Serial mutations in a 78-residue minibinder against a tyrosine-specific phosphatase domain protein from Alteromonas

The target was a protein from Alteromonas annotated as containing a tyrosine-specific protein phosphatase domain; the sequence used may be one domain of it. The binder was a minibinder of 78 residues. Mutations were tried one trial after another, each on the best design so far, called the template. Every structure and every binding effect described here was computed, not measured, so whether any of these designs truly binds is unknown.

Target sequence: MADDNGRFPWFSLYGGKICFGNRPDTASWAPLLSAKVSHIATVQTRDENAADIRHQCLTSGLKWMWVPFETTSISASIEEAFLHQYLREITTVLKDGAHLYLHCDSTLSRCSLLFYALCHYNRLPSDSAYCALHSINPQANALSRRELKWAASLGHAALKG

Starting binder sequence: QKVYVLRYSDAEILLSLDPKEATLVFRNPEKTFYIKLKMKNEKDRKEALKKFEKEAKKFSPEALELFEEVVEKGFKKQ

The site on the target combined greasy, aromatic and charged features. Helices supplied A50, A51, R54, S77, I78, E79, A81, F82, Q85, Y86 and E89, strands supplied W64 and W66, and loops supplied R46 and P68. The starting binder met this surface mainly with its first three strands and two loops. Its V5, L14, T23 and V25 lay against the target's I78, A81, F82 and Q85. Its charged residues paired with opposite charges: R7 with the target's E89, R27 with E79, and D10 and E30 with R54. E12 hydrogen-bonded to Y86, and P29 sat against A51, W64 and W66.

Trial 1 combined R27->W + T32->Y. In the template, R27, on strand 3, lay against the target's W66 and F82 and formed a salt bridge with E79, while T32, on strand 4, came only marginally near R46. After R27->W + T32->Y, the binder was predicted to hold on to the target far more loosely than the template did, and the template was kept. Neither new side chain could be placed reliably. Tryptophan cannot carry the charge that paired with E79, which may have contributed, but the two mutations were not separated here.

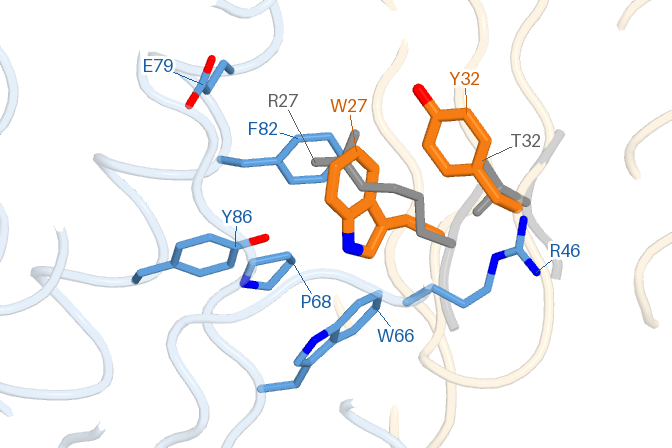
Close-up of R27->W + T32->Y with the old side chains in gray, the new ones in orange and the target's R46, W66, P68, E79, F82 and Y86 in blue. Throughout, dashed lines are the polar contacts of just the one model drawn; the text follows the consensus of the predictions, so the two can differ.

Trial 2 made the single mutation R27->A at the same strand 3 position, where the arginine contacted the target's W66 and F82 and paired with E79. As a result of R27->A, predicted affinity decreased by a large margin, and the template stayed as it was. The position of A27 was not modelled with confidence. Alanine has neither the charge to pair with E79 nor the length to cover W66 and F82, which is a likely reason for the loss.

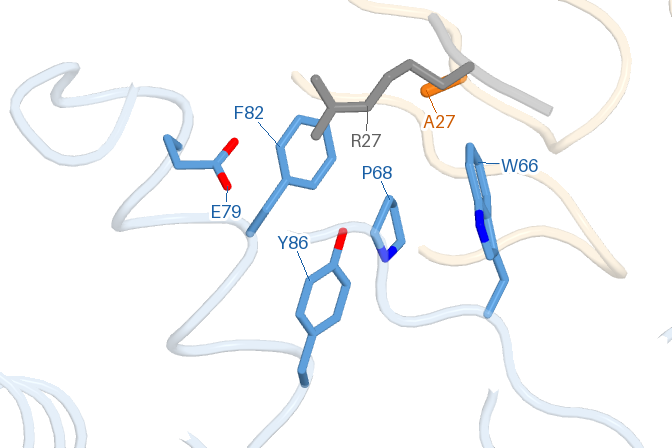
Close-up of R27->A with the target's W66, P68, E79, F82 and Y86.

Trial 3 tested F33->L. F33, on strand 4, had no steady contact with the target. The computed binding call for F33->L was improved relative to the template, so L33 was carried forward. The leucine made no steady target contact either, and the contacts therefore do not explain the gain.

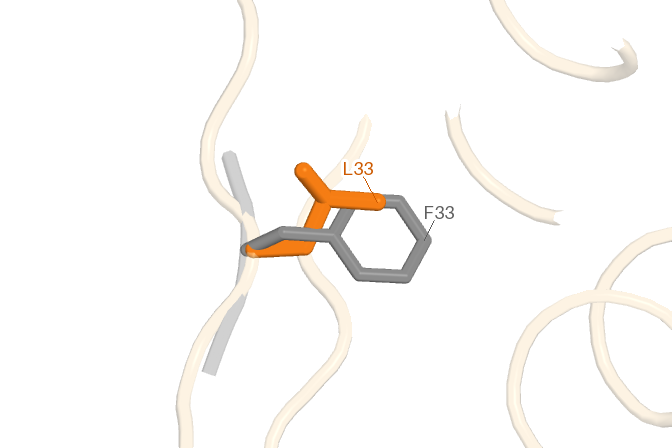
Close-up of F33->L, with no target residue close enough to be drawn.

Trial 4 tested K31->G. K31, on strand 4, made only slight contact with the target's R46. For the K31->G variant, the predicted binding affinity declined sharply, and the template was retained. G31 remained just as marginal to R46, so the contacts leave the size of this drop unexplained.

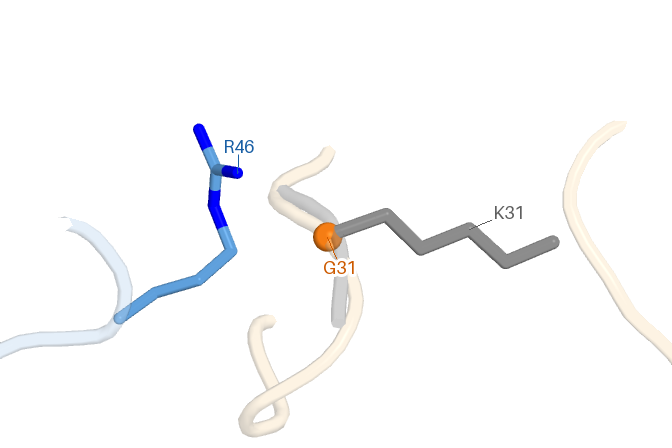
Close-up of K31->G with the target's R46.

Trial 5 paired E21->A + K31->G. E21, on strand 3, had no steady target contact, and K31 grazed R46 as before. After E21->A + K31->G, the binder was expected to grip the target far more loosely than the template did, and neither mutation was kept. Positions 21 and 31 kept the same contact status, but the binder's R27 lost its contact with W66, and P29 lost A51 and W64. Since K31->G alone had also been far worse, the glycine may account for much of the loss; what E21->A added is unclear.

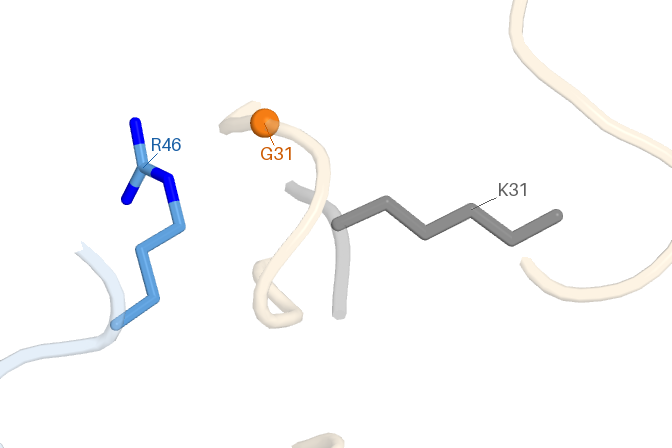
Close-up of K31->G from the paired variant, with the target's R46.

Trial 6 tested R7->W. R7, on strand 1, used its side chain to hydrogen-bond to the backbone of the target's W66, lay against Q85, Y86 and E89, and formed a salt bridge with E89. As a result of R7->W, predicted affinity decreased greatly, and R7 stayed. W7 kept the hydrogen bond to the W66 backbone and added contact with M65, but the salt bridge was gone. Elsewhere, D10 lost its packing against R54, E12 its contact with P68, and T23 its contact with I78. An uncharged side chain facing E89 probably cost more than the extra aromatic surface returned.

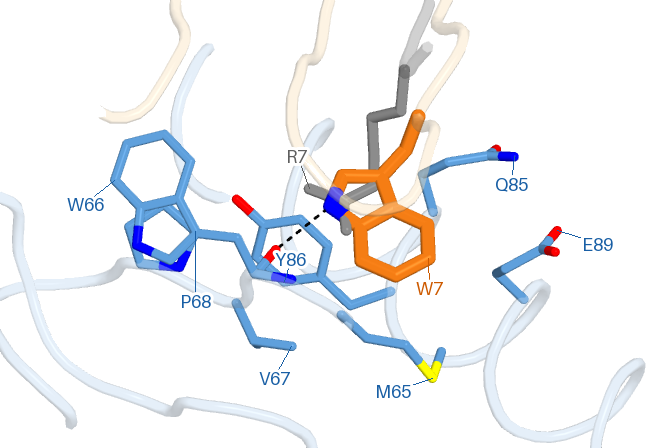
Close-up of R7->W with the target's M65, W66, V67, P68, Q85, Y86 and E89.

Trial 7 tested D10->R. D10, in a loop, lay against the target's R54 and W64 and formed a salt bridge with R54. The modelled binding call for D10->R was strongly weakened relative to the template, which was left unchanged. R10 still touched R54 but lost W64. The mutation replaced an attraction with two positive charges close together, the likely source of the penalty.

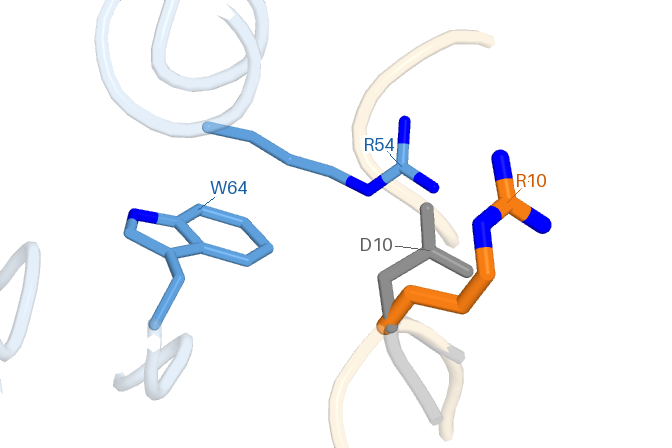
Close-up of D10->R with the target's R54 and W64.

Trial 8 combined E12->R + E30->R. E12, on strand 2, lay against the target's P68, F82 and Y86 and hydrogen-bonded to Y86; E30, in a loop, formed a salt bridge with R54. For the E12->R + E30->R variant, predicted binding affinity declined severely, and the template was kept. R12 formed a salt bridge with E89 and a side-chain hydrogen bond to the W66 backbone, while R7 lost its own bond to that backbone and its contacts with Q85 and Y86. R30 no longer paired with R54, though its backbone hydrogen-bonded to R46. R12 seems to have taken over partners that R7 already served, but the pair cannot be divided into separate effects.

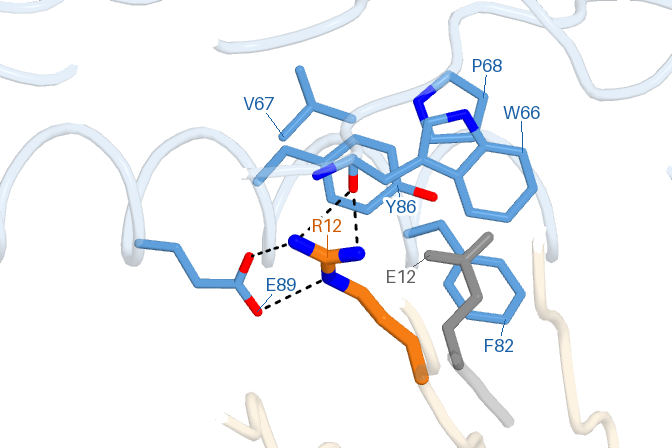
Close-up of E12->R with the target's W66, V67, P68, F82, Y86 and E89.

Trial 9 combined E12->N + L14->Y. E12 had the contacts just described, and L14, also on strand 2, lay against the target's I78 and F82. After E12->N + L14->Y, the binder was predicted to hold the target more loosely than the template did, and both original residues stayed. N12 kept F82 and Y86 but lost P68 and the hydrogen bond to Y86. Y14 kept I78 and F82 and gained A81. The lost hydrogen bond is one plausible cause, though the larger residue at 14 may also have contributed.

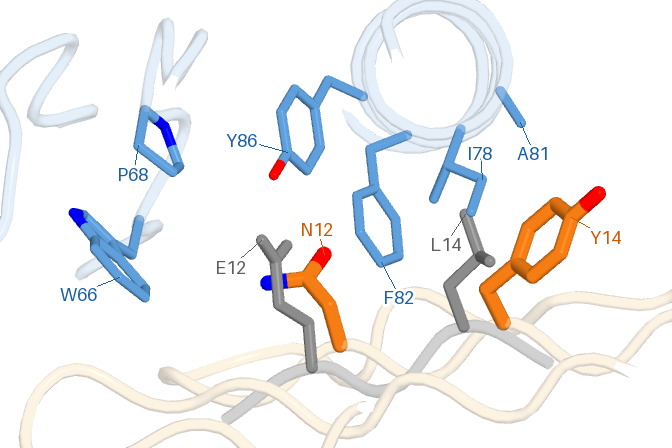
Close-up of E12->N + L14->Y with the target's W66, P68, I78, A81, F82 and Y86.

Trial 10 combined D10->Y + E12->M, replacing the acid paired with R54 and the one hydrogen-bonded to Y86. As a result of D10->Y + E12->M, computed affinity decreased, and the template was unchanged. Y10 still lay against R54 and W64, and M12 touched W66, F82 and Y86. Contact area was thus largely kept while the salt bridge and the hydrogen bond disappeared, which suggests that polar pairing mattered here, without showing which position mattered more.

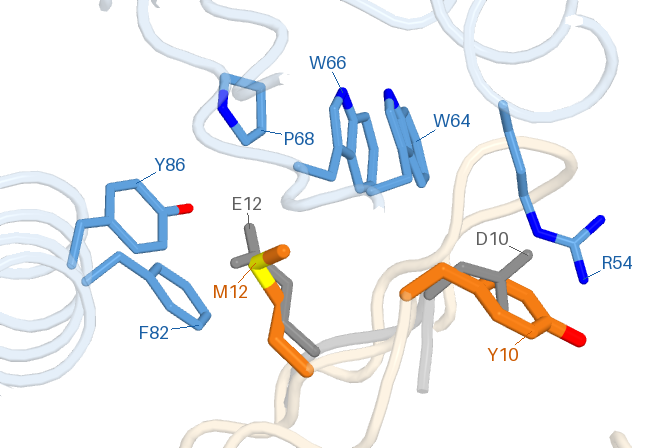
Close-up of E12->M + D10->Y with the target's R54, W64, W66, P68, F82 and Y86.

Trial 11 tested L14->M alone, at the strand 2 position that touched I78 and F82. The predicted binding call for L14->M was weakened relative to the template, and L14 was kept. M14 still met F82 but lost I78, and that lost greasy contact may explain the decline.

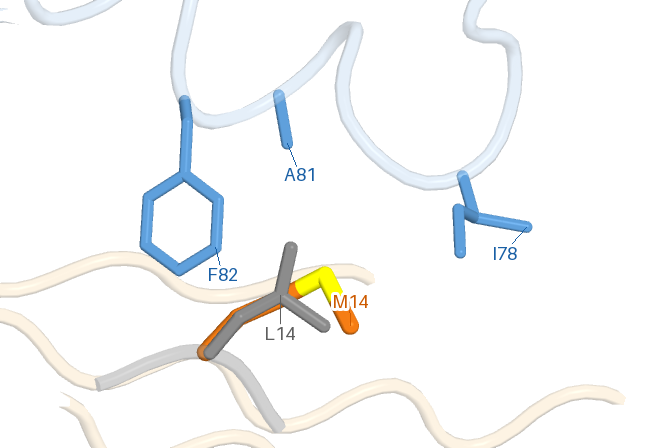
Close-up of L14->M with the target's I78, A81 and F82.

Trial 12 tested P29->L. P29, in a loop, lay against the target's A51, W64 and W66. For the P29->L variant, predicted binding affinity improved, and L29 joined L33 in the template. L29 touched the same three residues, and the backbone of N28 gained a hydrogen bond to R46. In exchange, D10 lost its packing against R54 and W64, and R27 its contact with W66. Leucine is a larger greasy side chain than proline and may have suited this pocket of alanines and tryptophans better.

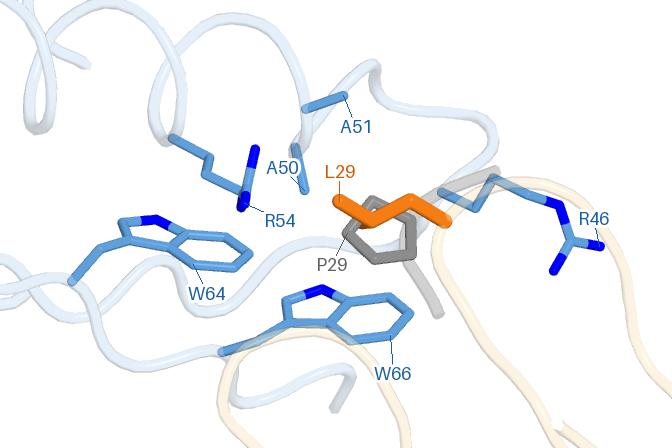
Close-up of P29->L with the target's R46, A50, A51, R54, W64 and W66.

Trial 13 tested T32->L. In the new template, T32 hydrogen-bonded to the target's R46. After T32->L, the binder was modelled as holding the target far more loosely than the template did, and T32 remained. L32 had no reliable placement. Leucine's side chain cannot hydrogen-bond, so losing the link to R46 is a reasonable explanation.

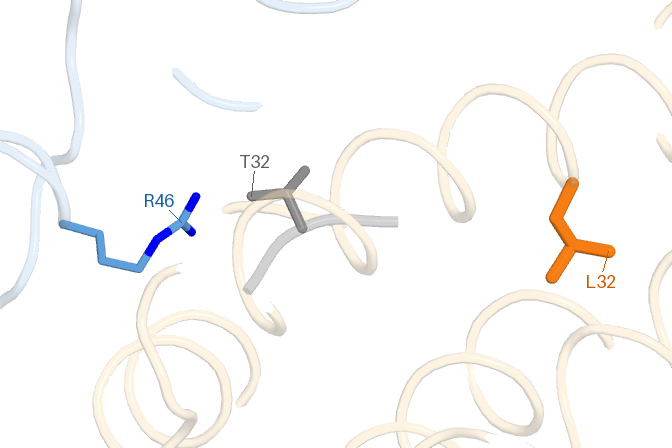
Close-up of T32->L, with the variant laid onto the earlier design's pose, and the target's R46.

Trial 14 combined V5->I + L14->G. V5, on strand 1, lay against the target's A81, F82 and Q85, and L14 against I78 and F82. As a result of V5->I + L14->G, predicted affinity increased, and both mutations entered the template. I5 kept all three contacts, whereas G14 was left with only marginal ones. Around them, V3 and V25 gained I78 and R7 gained F82, while R27 lost F82 and N28 lost its backbone bond to R46. Neighbouring residues may have filled the space leucine vacated, but the gain cannot be assigned to either mutation.

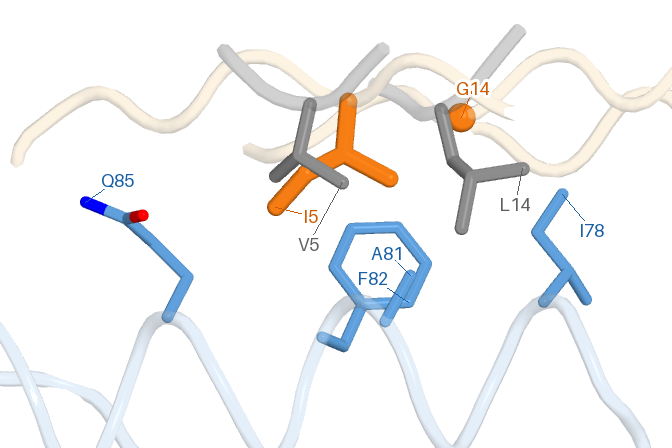
Close-up of V5->I + L14->G with the target's I78, A81, F82 and Q85.

Trial 15 tested N28->S. N28, on strand 3, had only slight contact with the target's R46 and W66. The computed binding call for N28->S was about unchanged relative to the template, so N28 was kept. S28 had the same slight contacts, and R27 gained P68. Exchanging one small polar residue for another at the margin would be expected to matter little.

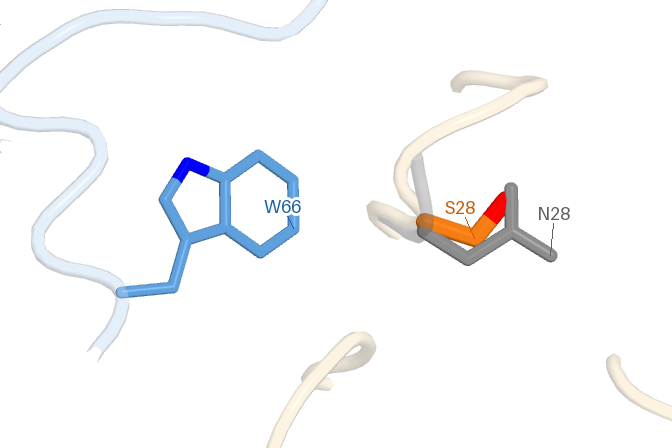
Close-up of N28->S with the target's W66.

Trial 16 combined S9->E + N28->S. S9, in a loop, touched the target's W64 and W66 only lightly, and N28 was as before. For the S9->E + N28->S variant, predicted binding affinity held roughly steady, and the template was not replaced. E9 lay against W64 and formed a salt bridge with R54, but D10 lost its own. One acid apparently substituted for the other, leaving little net change.

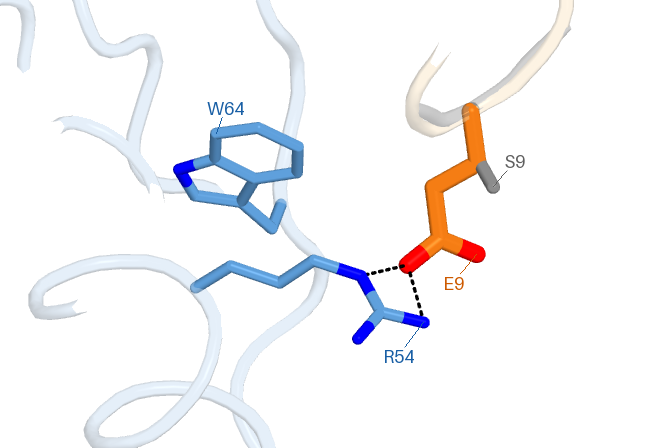
Close-up of S9->E with the target's R54 and W64.

The best design overall was therefore the template from trial 14, carrying V5->I, L14->G, P29->L and F33->L. It was predicted to bind far better than the starting design.

Final binder sequence: QKVYILRYSDAEIGLSLDPKEATLVFRNLEKTLYIKLKMKNEKDRKEALKKFEKEAKKFSPEALELFEEVVEKGFKKQ

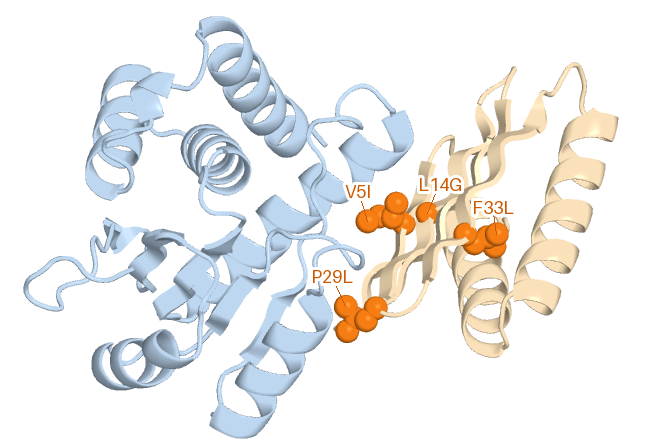
The whole final complex, with the target in pale blue, the binder in pale orange and the side chains that differ from the start as orange spheres.

Overall, the predictions favored a binder that matched this target's charges and covered its greasy patches. Arginine was favored at R7, facing E89, and at R27, facing E79; uncharged replacements there were far worse. An acid was favored at D10, facing R54, where a positive charge was to be avoided, although E9 appeared able to take over that role. E12 was best left as glutamate, with its hydrogen bond to Y86, though its replacements were only ever tested in pairs. Greasy side chains suited V3, I5 and V25, near I78, A81 and F82, and leucine suited position 29, against A50, A51, W64 and W66. T32 was best kept polar beside R46, and glycine was to be avoided at K31, for reasons the contacts do not show. Position 14 stayed unresolved: methionine alone was worse, while glycine succeeded only alongside V5->I. The gain from F33->L, away from the target, was a reminder that contacts do not account for every predicted effect.